User: The target is ribonuclease PH from the pseudomallei group.

Target sequence: MTNSSLRPSGRRADQLRDVRITRHYTKHAEGAVLVEFGDTKVICTASVAERVPEFLRERGQGWLTAEYGMLPRATHTRSDREAARGKQTGRTQEIQRLIGRALRAVFDLNALGPRTLHLDCDVIQADGGTRTASITGAFVAAHDAVTKLVAAGRIARSPITDYVAAISVGVFGGTPVLDLDYDEDSACDTDMNVVMTGAGGFVEVQGTAEGAPFSRTEMNALLDLAQAGIGELVRLQRAALEA

Starting minibinder: GLLIKSLNAYSEKIGDINRYVFDARVVDDSGTRDIYVVIDITDREETIVITDSDGNEYTFIFRF

Here is the predicted structure of the unmutated complex.
């Protein structure tokens, strides 16, 4: 009998879920994407506002910010709307900051000019990896929005300097695996979220041991796996944008 | 050796500043320690702020 890790989904250790990126998903926003990582589904919109926050007024540069939320029934049981309570949780705020940092890492805010790109990521179905799907889908929505700005002559060239995507990795049953679904994330020993540019630059790494701490060797194995997975996500983003 | 309980490492650009943040909880033979480092780099200056487990801040400035 081999002592190997078996994933509930039947995926190989290095295999992404079925990733789908559907552009032009809604009609109002300048960019609108449904991103699916298997059963995880997030709507990502990019909206252009011709104004900047006060701290950037008269500086000639733009801003990019993100908001994140979940439908009450995105999860197995219904959750209350945060808007009805008038306060976001710390987790929601952390995820919004993560999305914002990820996207700003590949934006020349001076080239964007004095305007704000608002990214809104709304989870309609959660099955693990909502924050990484949000980043991956939000990039495509942002790309569509700035393409419209260029075509309309509002900016001279795209402010996007590279692709950016994100993926989860974790140690499941002793084996590093790519793209954790909910069941795997709930049961893994270590999970990590990785954000990388298309050129292979690390933007952010978030790792947590659920039990025993993990080693540098395990971290490097997870980062290598994430790099390969993000390479595939970037190819899928390119393919979606070229279609 | 040194083991990792949690890690958040990222970079971002804030105006002319390239900021690098390293936030970790690590474990060794002497126990668990929190490490928080912020490095701000411009064309002319690098500022490093280290926060130890007790919340004490140590600032280092290098100019080019």
């Amino acid at each position: 009998m081999t002592n190997s890790s078996l994933r509930p989904s039947g995926r190989r250790a290095d295999q992404l879920r079925d990733v789908r990126i559907t552009r032009h998903y809604t009609k109002h926003a300048e960019g609108a994407v449904l991103v699916e990582f298997g059963d995880t589904k997030v709507i990502c919109t990019a909206s252009v506002a011709e104004r900047v926050p006060e701290f950037l007024r008269e500086r000639g540069q733009g801003w990019l910010t993100a908001e994140y939320g979940m439908l009450p029934r995105a999860t197995h049981t219904r959750s209350d709307r945060e808007a009805a309570r008038g306060k976001q949780t710390g987790r929601t705020q952390e995820i919004q900051r993560l999305i914002g940092r990820a996207l700003r890492a590949v934006f020349d805010l001076n080239a964007l000019g004095p305007r704000t790109l608002h990214l809104d990521c709304d989870v309609i179905q959660a099955d693990g990896g909502t924050r990484t799907a949000s980043i991956t889908g939000a990039f495509v929505a942002a790309h569509d929005a700035v393409t419209k700005l260029v075509a309309a002559g509002r900016i001279a060239r795209s402010p996007i300097t590279d692709y950016v995507a994100a993926i989860s990795v974790g140690v499941f049953g002793g084996t590093p695996v790519l793209d954790l679904d909910y069941d795997e994330d709930s049961a893994c020993d270590t999970d990590m979220n990785v954000v990388m540019t298309g050129a292979g630059g690390f933007v952010e790494v978030q790792g947590t041991a659920e039990g025993a701490p993990f080693s540098r060797t395990e971290m490097n194995a997870l980062l290598d796996l994430a790099q390969a997975g993000i390479g595939e996500l970037v190819r899928l983003q390119r393919a979606a944008l070229e279609a | 050796g040194l083991l990792i309980k949690s890690l958040n490492a990222y970079s971002e650009k804030i105006g002319d500043i390239n900021r690098y943040v390293f936030d970790a909880r690590v474990v060794d033979d002497s126990g668990t320690r929190d490490i928080y480092v912020v490095i701000d780099i411009t064309d002319r200056e690098e500022t490093i702020v280290i926060t130890d487990s007790d919340g004490n801040e140590y600032t280092f400035i290098f100019r080019f």

Model: All structures and binding effects discussed here are computed, not measured.

User: Binder Leu7 makes a backbone hydrogen bond with target Gly207, and Tyr10 rests against target Arg101 and Glu204. Will Leu7→Thr + Tyr10→Lys let the binder engage more strongly?

Model: No, far less strongly in the prediction, with no reliable placement on the target. Threonine offers less hydrophobic surface, and lysine may be repelled by target Arg101.

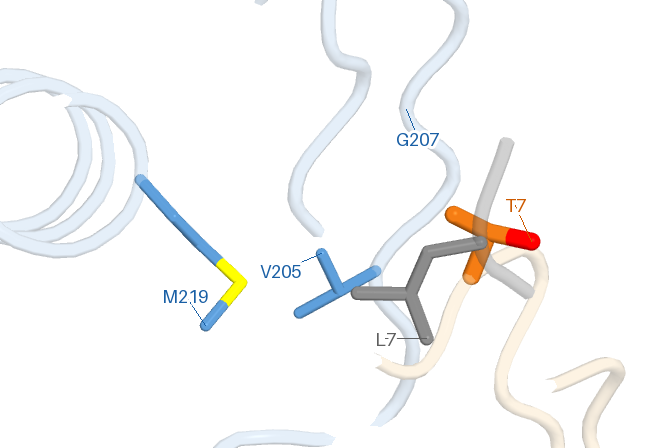
Leu7→Thr overlaid on the earlier pose near target Val205, Gly207 and Met219, with the old side chain gray, the new orange and target residues blue. Here and below, any dashes link polar atoms that lie close in one sampled model; the text counts only contacts that most of the models share.

User: Binder Lys5 hydrogen-bonds to the target backbone at Ala209 and Gly211, as Ala9 does at Val205. Is Lys5→Leu + Ala9→Val expected to keep, gain or lose binding?

Model: It is likely to gain a great deal, and becomes the best design so far. Both positions keep their backbone pairing, and Leu5 trades the Gly211 bond for contact with target Pro213. Binder Leu7 and Phe60 now reach target Met219, and Phe62 reaches target Phe202. Leucine's hydrophobic packing and valine's preference for strands may both help.

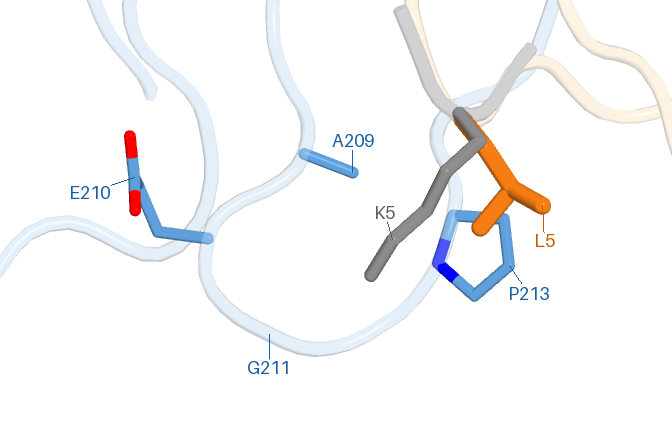
Lys5→Leu beside target Ala209, Gly211 and Pro213.

User: In that design, Ser6 grazes target Gly207 and Thr208, while Leu7 touches target Gly207 and Met219. Does Ser6→Asp + Leu7→Ile weaken or strengthen the grip?

Model: It weakens the predicted grip. Asp6 hydrogen-bonds to target Thr208 and Ile7 keeps leucine's partners, but binder Leu3, Phe60 and Phe62 lose target Phe214, Met219 and Phe202, respectively. One polar bond probably cannot repay that packing.

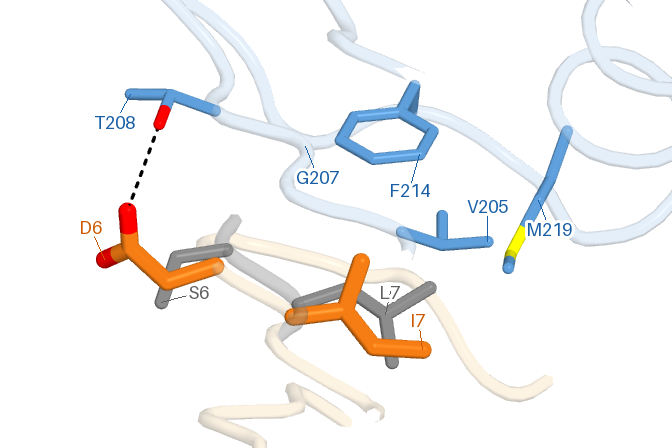
Ser6→Asp + Leu7→Ile near target Gly207, Thr208 and Met219.

User: Binder loop residues Asp54 and Glu57 have no stable target contacts. What happens with Asp54→Asn + Glu57→Pro?

Model: Predicted binding deteriorates sharply. Neither new residue engages the target. Binder Asn8 gains hydrogen bonds, but Leu7 and Phe60 leave target Met219, and Phe62 leaves target Phe202. An altered loop might shift the strands, though the contacts reveal no direct cause.

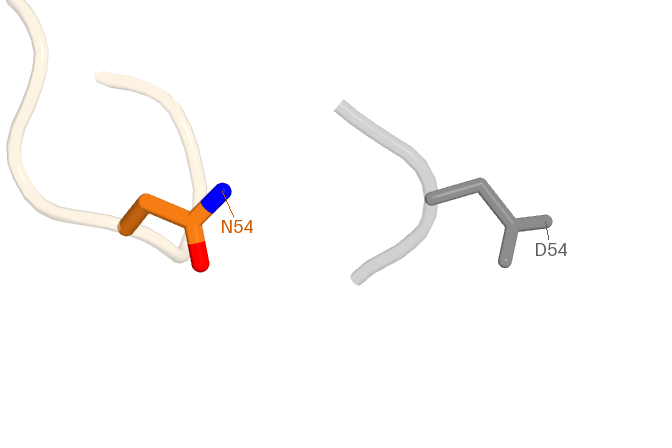
Asp54→Asn, with the old binder overlaid on the new pose and no target residue close enough to draw.

User: Binder Leu7 touches target Gly207 and Met219, while Val21, in the second strand, has no steady target partner. Is Leu7→Ile + Val21→Tyr predicted to strengthen or weaken binding?

Model: To weaken it greatly, leaving no dependable bound arrangement. Bulky tyrosine could disturb the binder's fold, but the contacts cannot settle this.

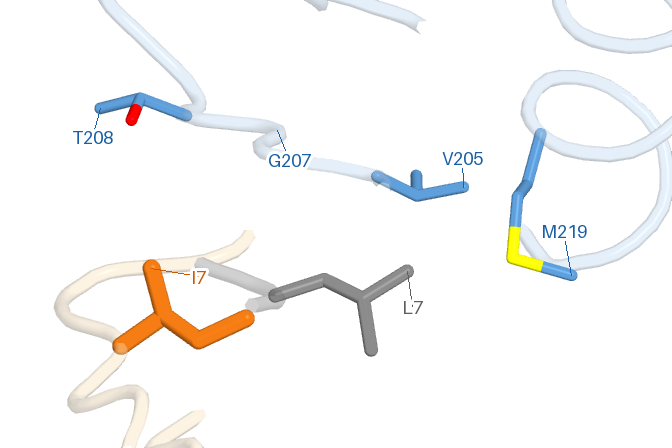
Leu7→Ile overlaid on the earlier pose near target Val205, Gly207 and Met219.

User: Binder Ser6 only brushes target Gly207 and Thr208, and Val21 makes no lasting contact. Does Ser6→Asp + Val21→Tyr enhance binding?

Model: No, modelled binding falls steeply, and the binder's position is uncertain. Aspartate generally suits strands poorly and tyrosine may crowd the fold, but neither mutation is tested alone.

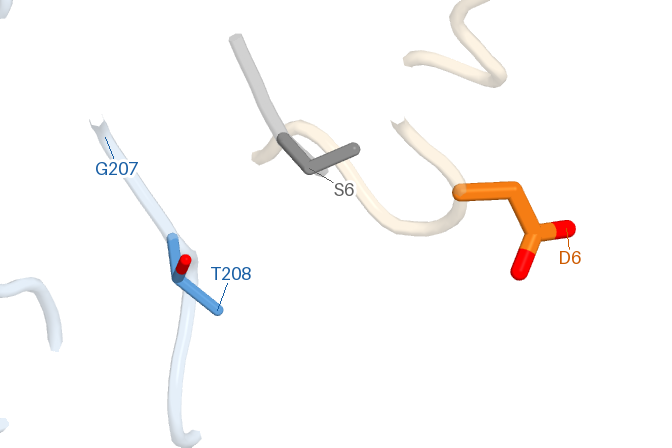
Ser6→Asp overlaid on the earlier pose beside target Gly207 and Thr208.

User: In the binder's fifth strand, Thr59 skims target Arg216, and Phe60 lies against target Arg216 and Met219. Will Thr59→Ile + Phe60→Ala make it engage more strongly?

Model: No, it is expected to engage far less strongly, and no convincing complex emerges. Losing the aromatic ring plausibly uncovers target Met219, although Ile59 may contribute.

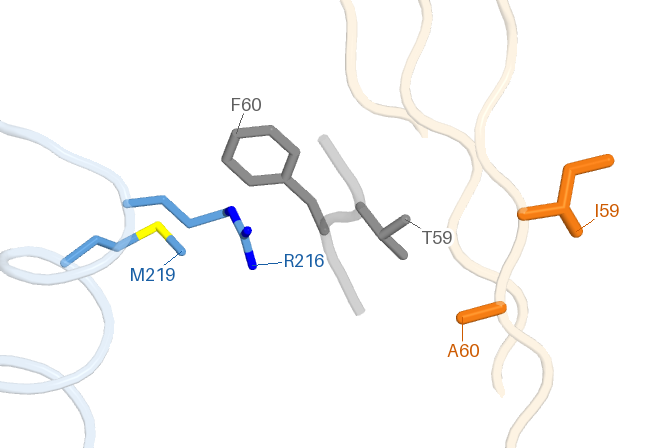
Thr59→Ile + Phe60→Ala overlaid on the earlier pose near target Arg216 and Met219.

User: Binder Phe62 contacts target Phe202, Val205 and Leu223, and binder Phe64 also meets Phe202. Should Phe62→Trp + Phe64→Tyr keep, gain or lose binding?

Model: It is likely to lose heavily, with no trustworthy docking. This hydrophobic patch may not accommodate a larger ring or an added hydroxyl.

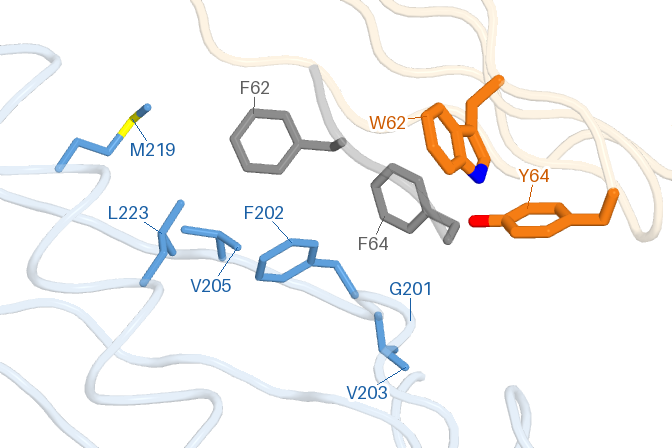
Phe62→Trp + Phe64→Tyr overlaid on the earlier pose near target Phe202, Val205 and Leu223.

User: Binder Leu5 pairs with target Ala209 and touches Pro213, while binder Asn8 lightly contacts target Glu204, Val205 and Gln206. Does Leu5→Glu + Asn8→Ser weaken or strengthen the grip?

Model: It greatly weakens the computed grip. Both new residues keep those contacts, but binder Leu3 loses target Phe214, and Leu7 and Phe60 lose target Met219. Charged glutamate may be a poorer neighbor for the proline ring, though serine could share responsibility.

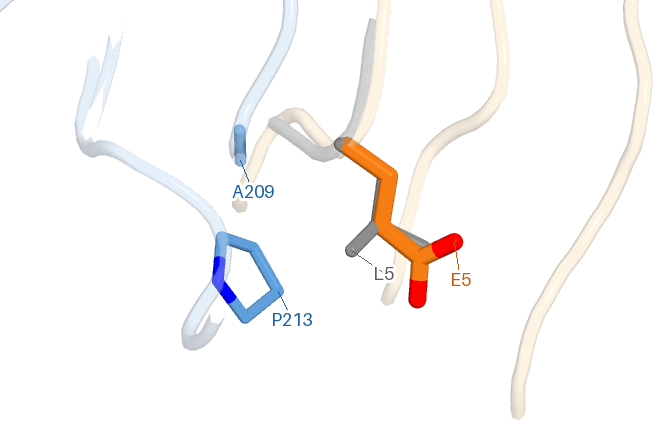
Leu5→Glu beside target Ala209 and Pro213.

User: Binder Leu5 sits against target Pro213, whereas Thr51, in the fourth strand, has no consistent target contact. What happens with Leu5→Gln + Thr51→Val?

Model: Binding is expected to deteriorate. Gln5 still touches target Pro213 and adds hydrogen bonds to the target backbone at Ala209 and Gly211, while Val51 stays unengaged. However, binder Phe60 loses target Met219, and Phe62 loses target Phe202 and Val205. Packing again seems to outweigh extra polar bonds.

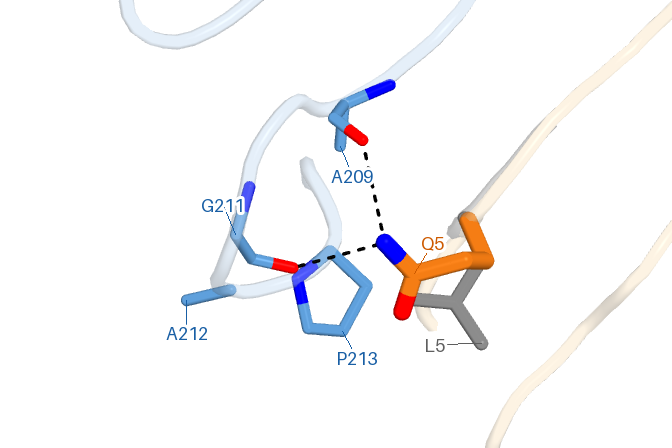
Leu5→Gln beside target Ala209, Gly211 and Pro213.

User: Binder Leu7 meets target Gly207 and Met219, and binder loop residue Glu45 has no stable target partner. Is Leu7→Ile + Glu45→Val predicted to strengthen or weaken binding?

Model: To strengthen it, making this mutant the best design so far. Ile7 keeps both contacts and also nestles against target Gly207. Binder Asn8 gains hydrogen bonds to target Glu204 and Val205, although Phe62 loses target Leu223. Val45 makes no steady contact, and Ile7 also appears in two poorer mutants, so the credit cannot be assigned.

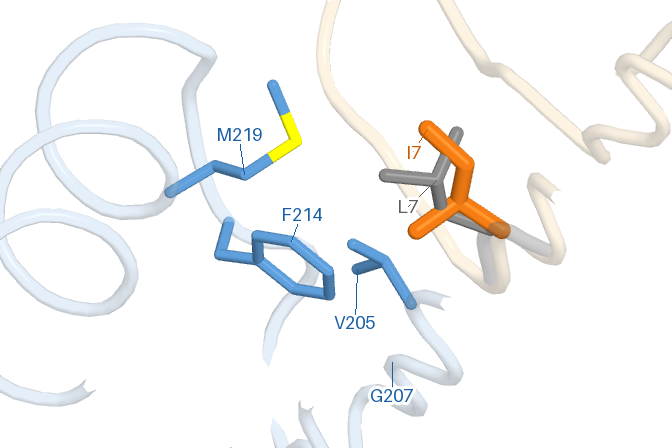
Leu7→Ile near target Val205, Gly207, Phe214 and Met219.

User: In this new design, Ile4 pairs with target Phe214 and leans on it and Met219, while binder Phe64 touches target Phe202. Does Ile4→Thr + Phe64→Ile enhance binding?

Model: No, predicted binding drops sharply, without a reliable placement. Polar threonine and the missing ring probably erode two hydrophobic contacts at once.

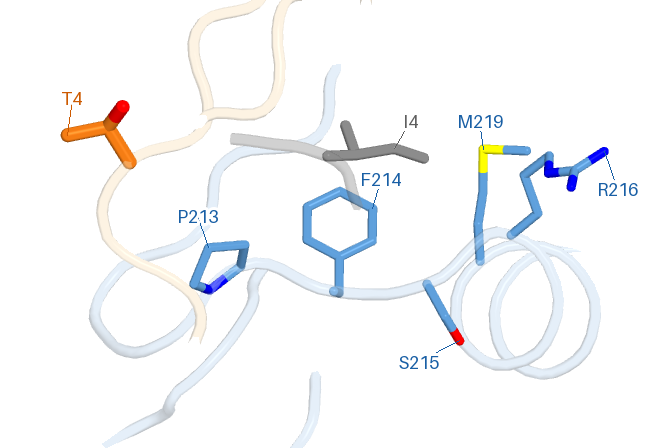
Ile4→Thr overlaid on the earlier pose near target Pro213, Phe214 and Met219.

User: Binder Leu5 touches target Pro213, and Asn8 now hydrogen-bonds to target Glu204 and Val205. Will Leu5→Ala + Asn8→Asp give stronger engagement?

Model: No, far weaker in the model. Ala5 keeps its backbone pairing but loses target Pro213, and Asp8 contacts target Gln206 while placing negative charge near Glu204. Binder Leu3 also loses target Phe214, and Thr59 and Phe60 lose target Arg216. Reduced packing and repulsion are both plausible causes.

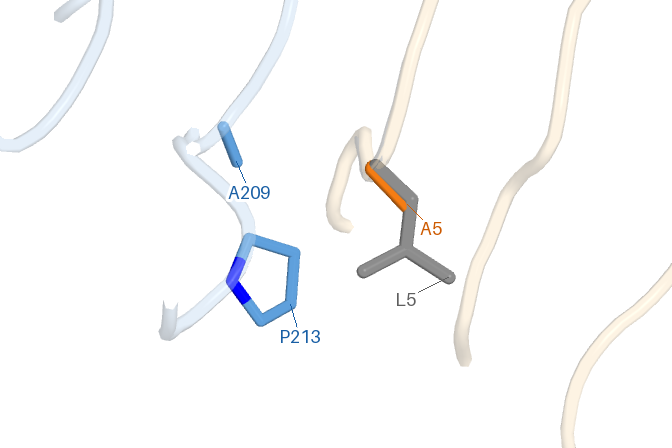
Leu5→Ala beside target Ala209 and Pro213.

User: Binder Leu3 covers target Pro213, Phe214 and Ser215, and Phe64 meets target Phe202. Is Leu3→Arg + Phe64→Ile expected to keep, gain or lose binding?

Model: A large loss is expected. Arg3 keeps those contacts, adding a hydrogen bond to target Pro213 and a salt bridge with Glu218. Yet Ile64 merely grazes target Ala105, binder Phe62 also leaves target Phe202, and Thr59 and Phe60 release target Arg216. Loosening this end of the binder probably outweighs the new bonds.

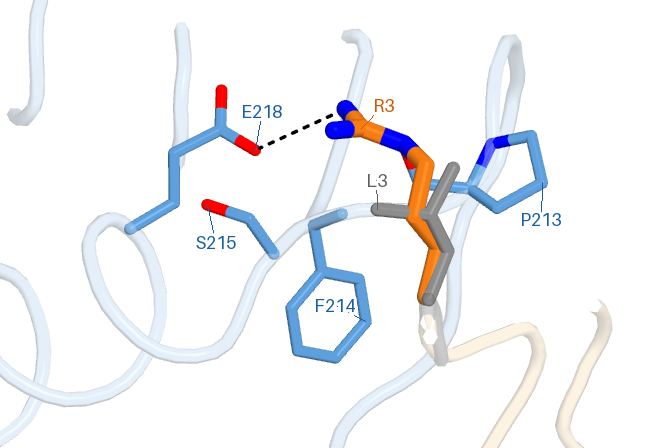
Leu3→Arg near target Pro213, Phe214, Ser215 and Glu218.

User: Binder Leu3 lies along target Pro213 to Ser215, and Glu12 rests on target Arg101. Does Leu3→Met + Glu12→Arg weaken or strengthen the grip?

Model: It is predicted to weaken it. Met3 keeps leucine's partners, but Arg12 has no lasting contact, perhaps because target Arg101 repels it. Binder Glu57 gains a backbone bond to target Arg216, while Ile7 loses target Met219 and Asn8 loses its hydrogen bonds.

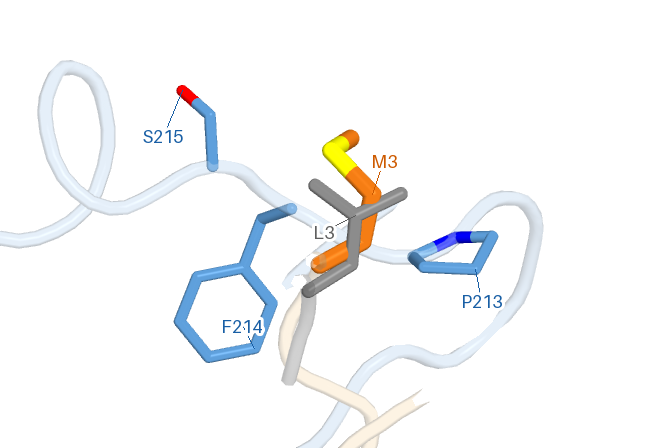
Leu3→Met beside target Pro213, Phe214 and Ser215.

User: Which design is best overall, and what does this target want?

Model: The best carries Lys5→Leu + Leu7→Ile + Ala9→Val + Glu45→Val. It has a confidently modelled interface and is predicted to bind far better than the start.

Final sequence: GLLILSINVYSEKIGDINRYVFDARVVDDSGTRDIYVVIDITDRVETIVITDSDGNEYTFIFRF

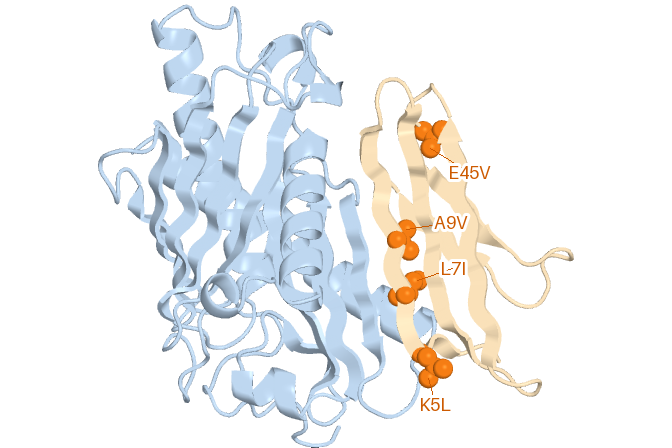
The final complex, with the target pale blue, the binder pale orange and side chains changed from the start as orange spheres.

The predictions favor a binder strand that pairs with the target's backbone, joining binder positions 4, 5, 7, 9 and 11 to target Phe214, Ala209, Gly207, Val205 and Val203, respectively. Hydrophobic side chains suit much of this strand: leucines at 3 and 5 against target Pro213, isoleucine at 4 and isoleucine or leucine at 7 against target Met219, and valine at 9. At the charged end, binder Asn8 hydrogen-bonds to target Glu204, while Tyr10 and Glu12 rest on target Arg101.

They also favor phenylalanines at binder positions 60, 62 and 64, together covering target Arg216, Met219, Val205 and Phe202, with binder Arg63 pairing to the Phe202 backbone.

Because mutations come in pairs, individual preferences remain inferences. The predictions argue against resizing those phenylalanines, placing small or polar residues at 4, 5 or 7, using aspartate at 6 or tyrosine at 21, putting like charges beside target Glu204 or Arg101, and trading hydrophobic packing for extra polar bonds.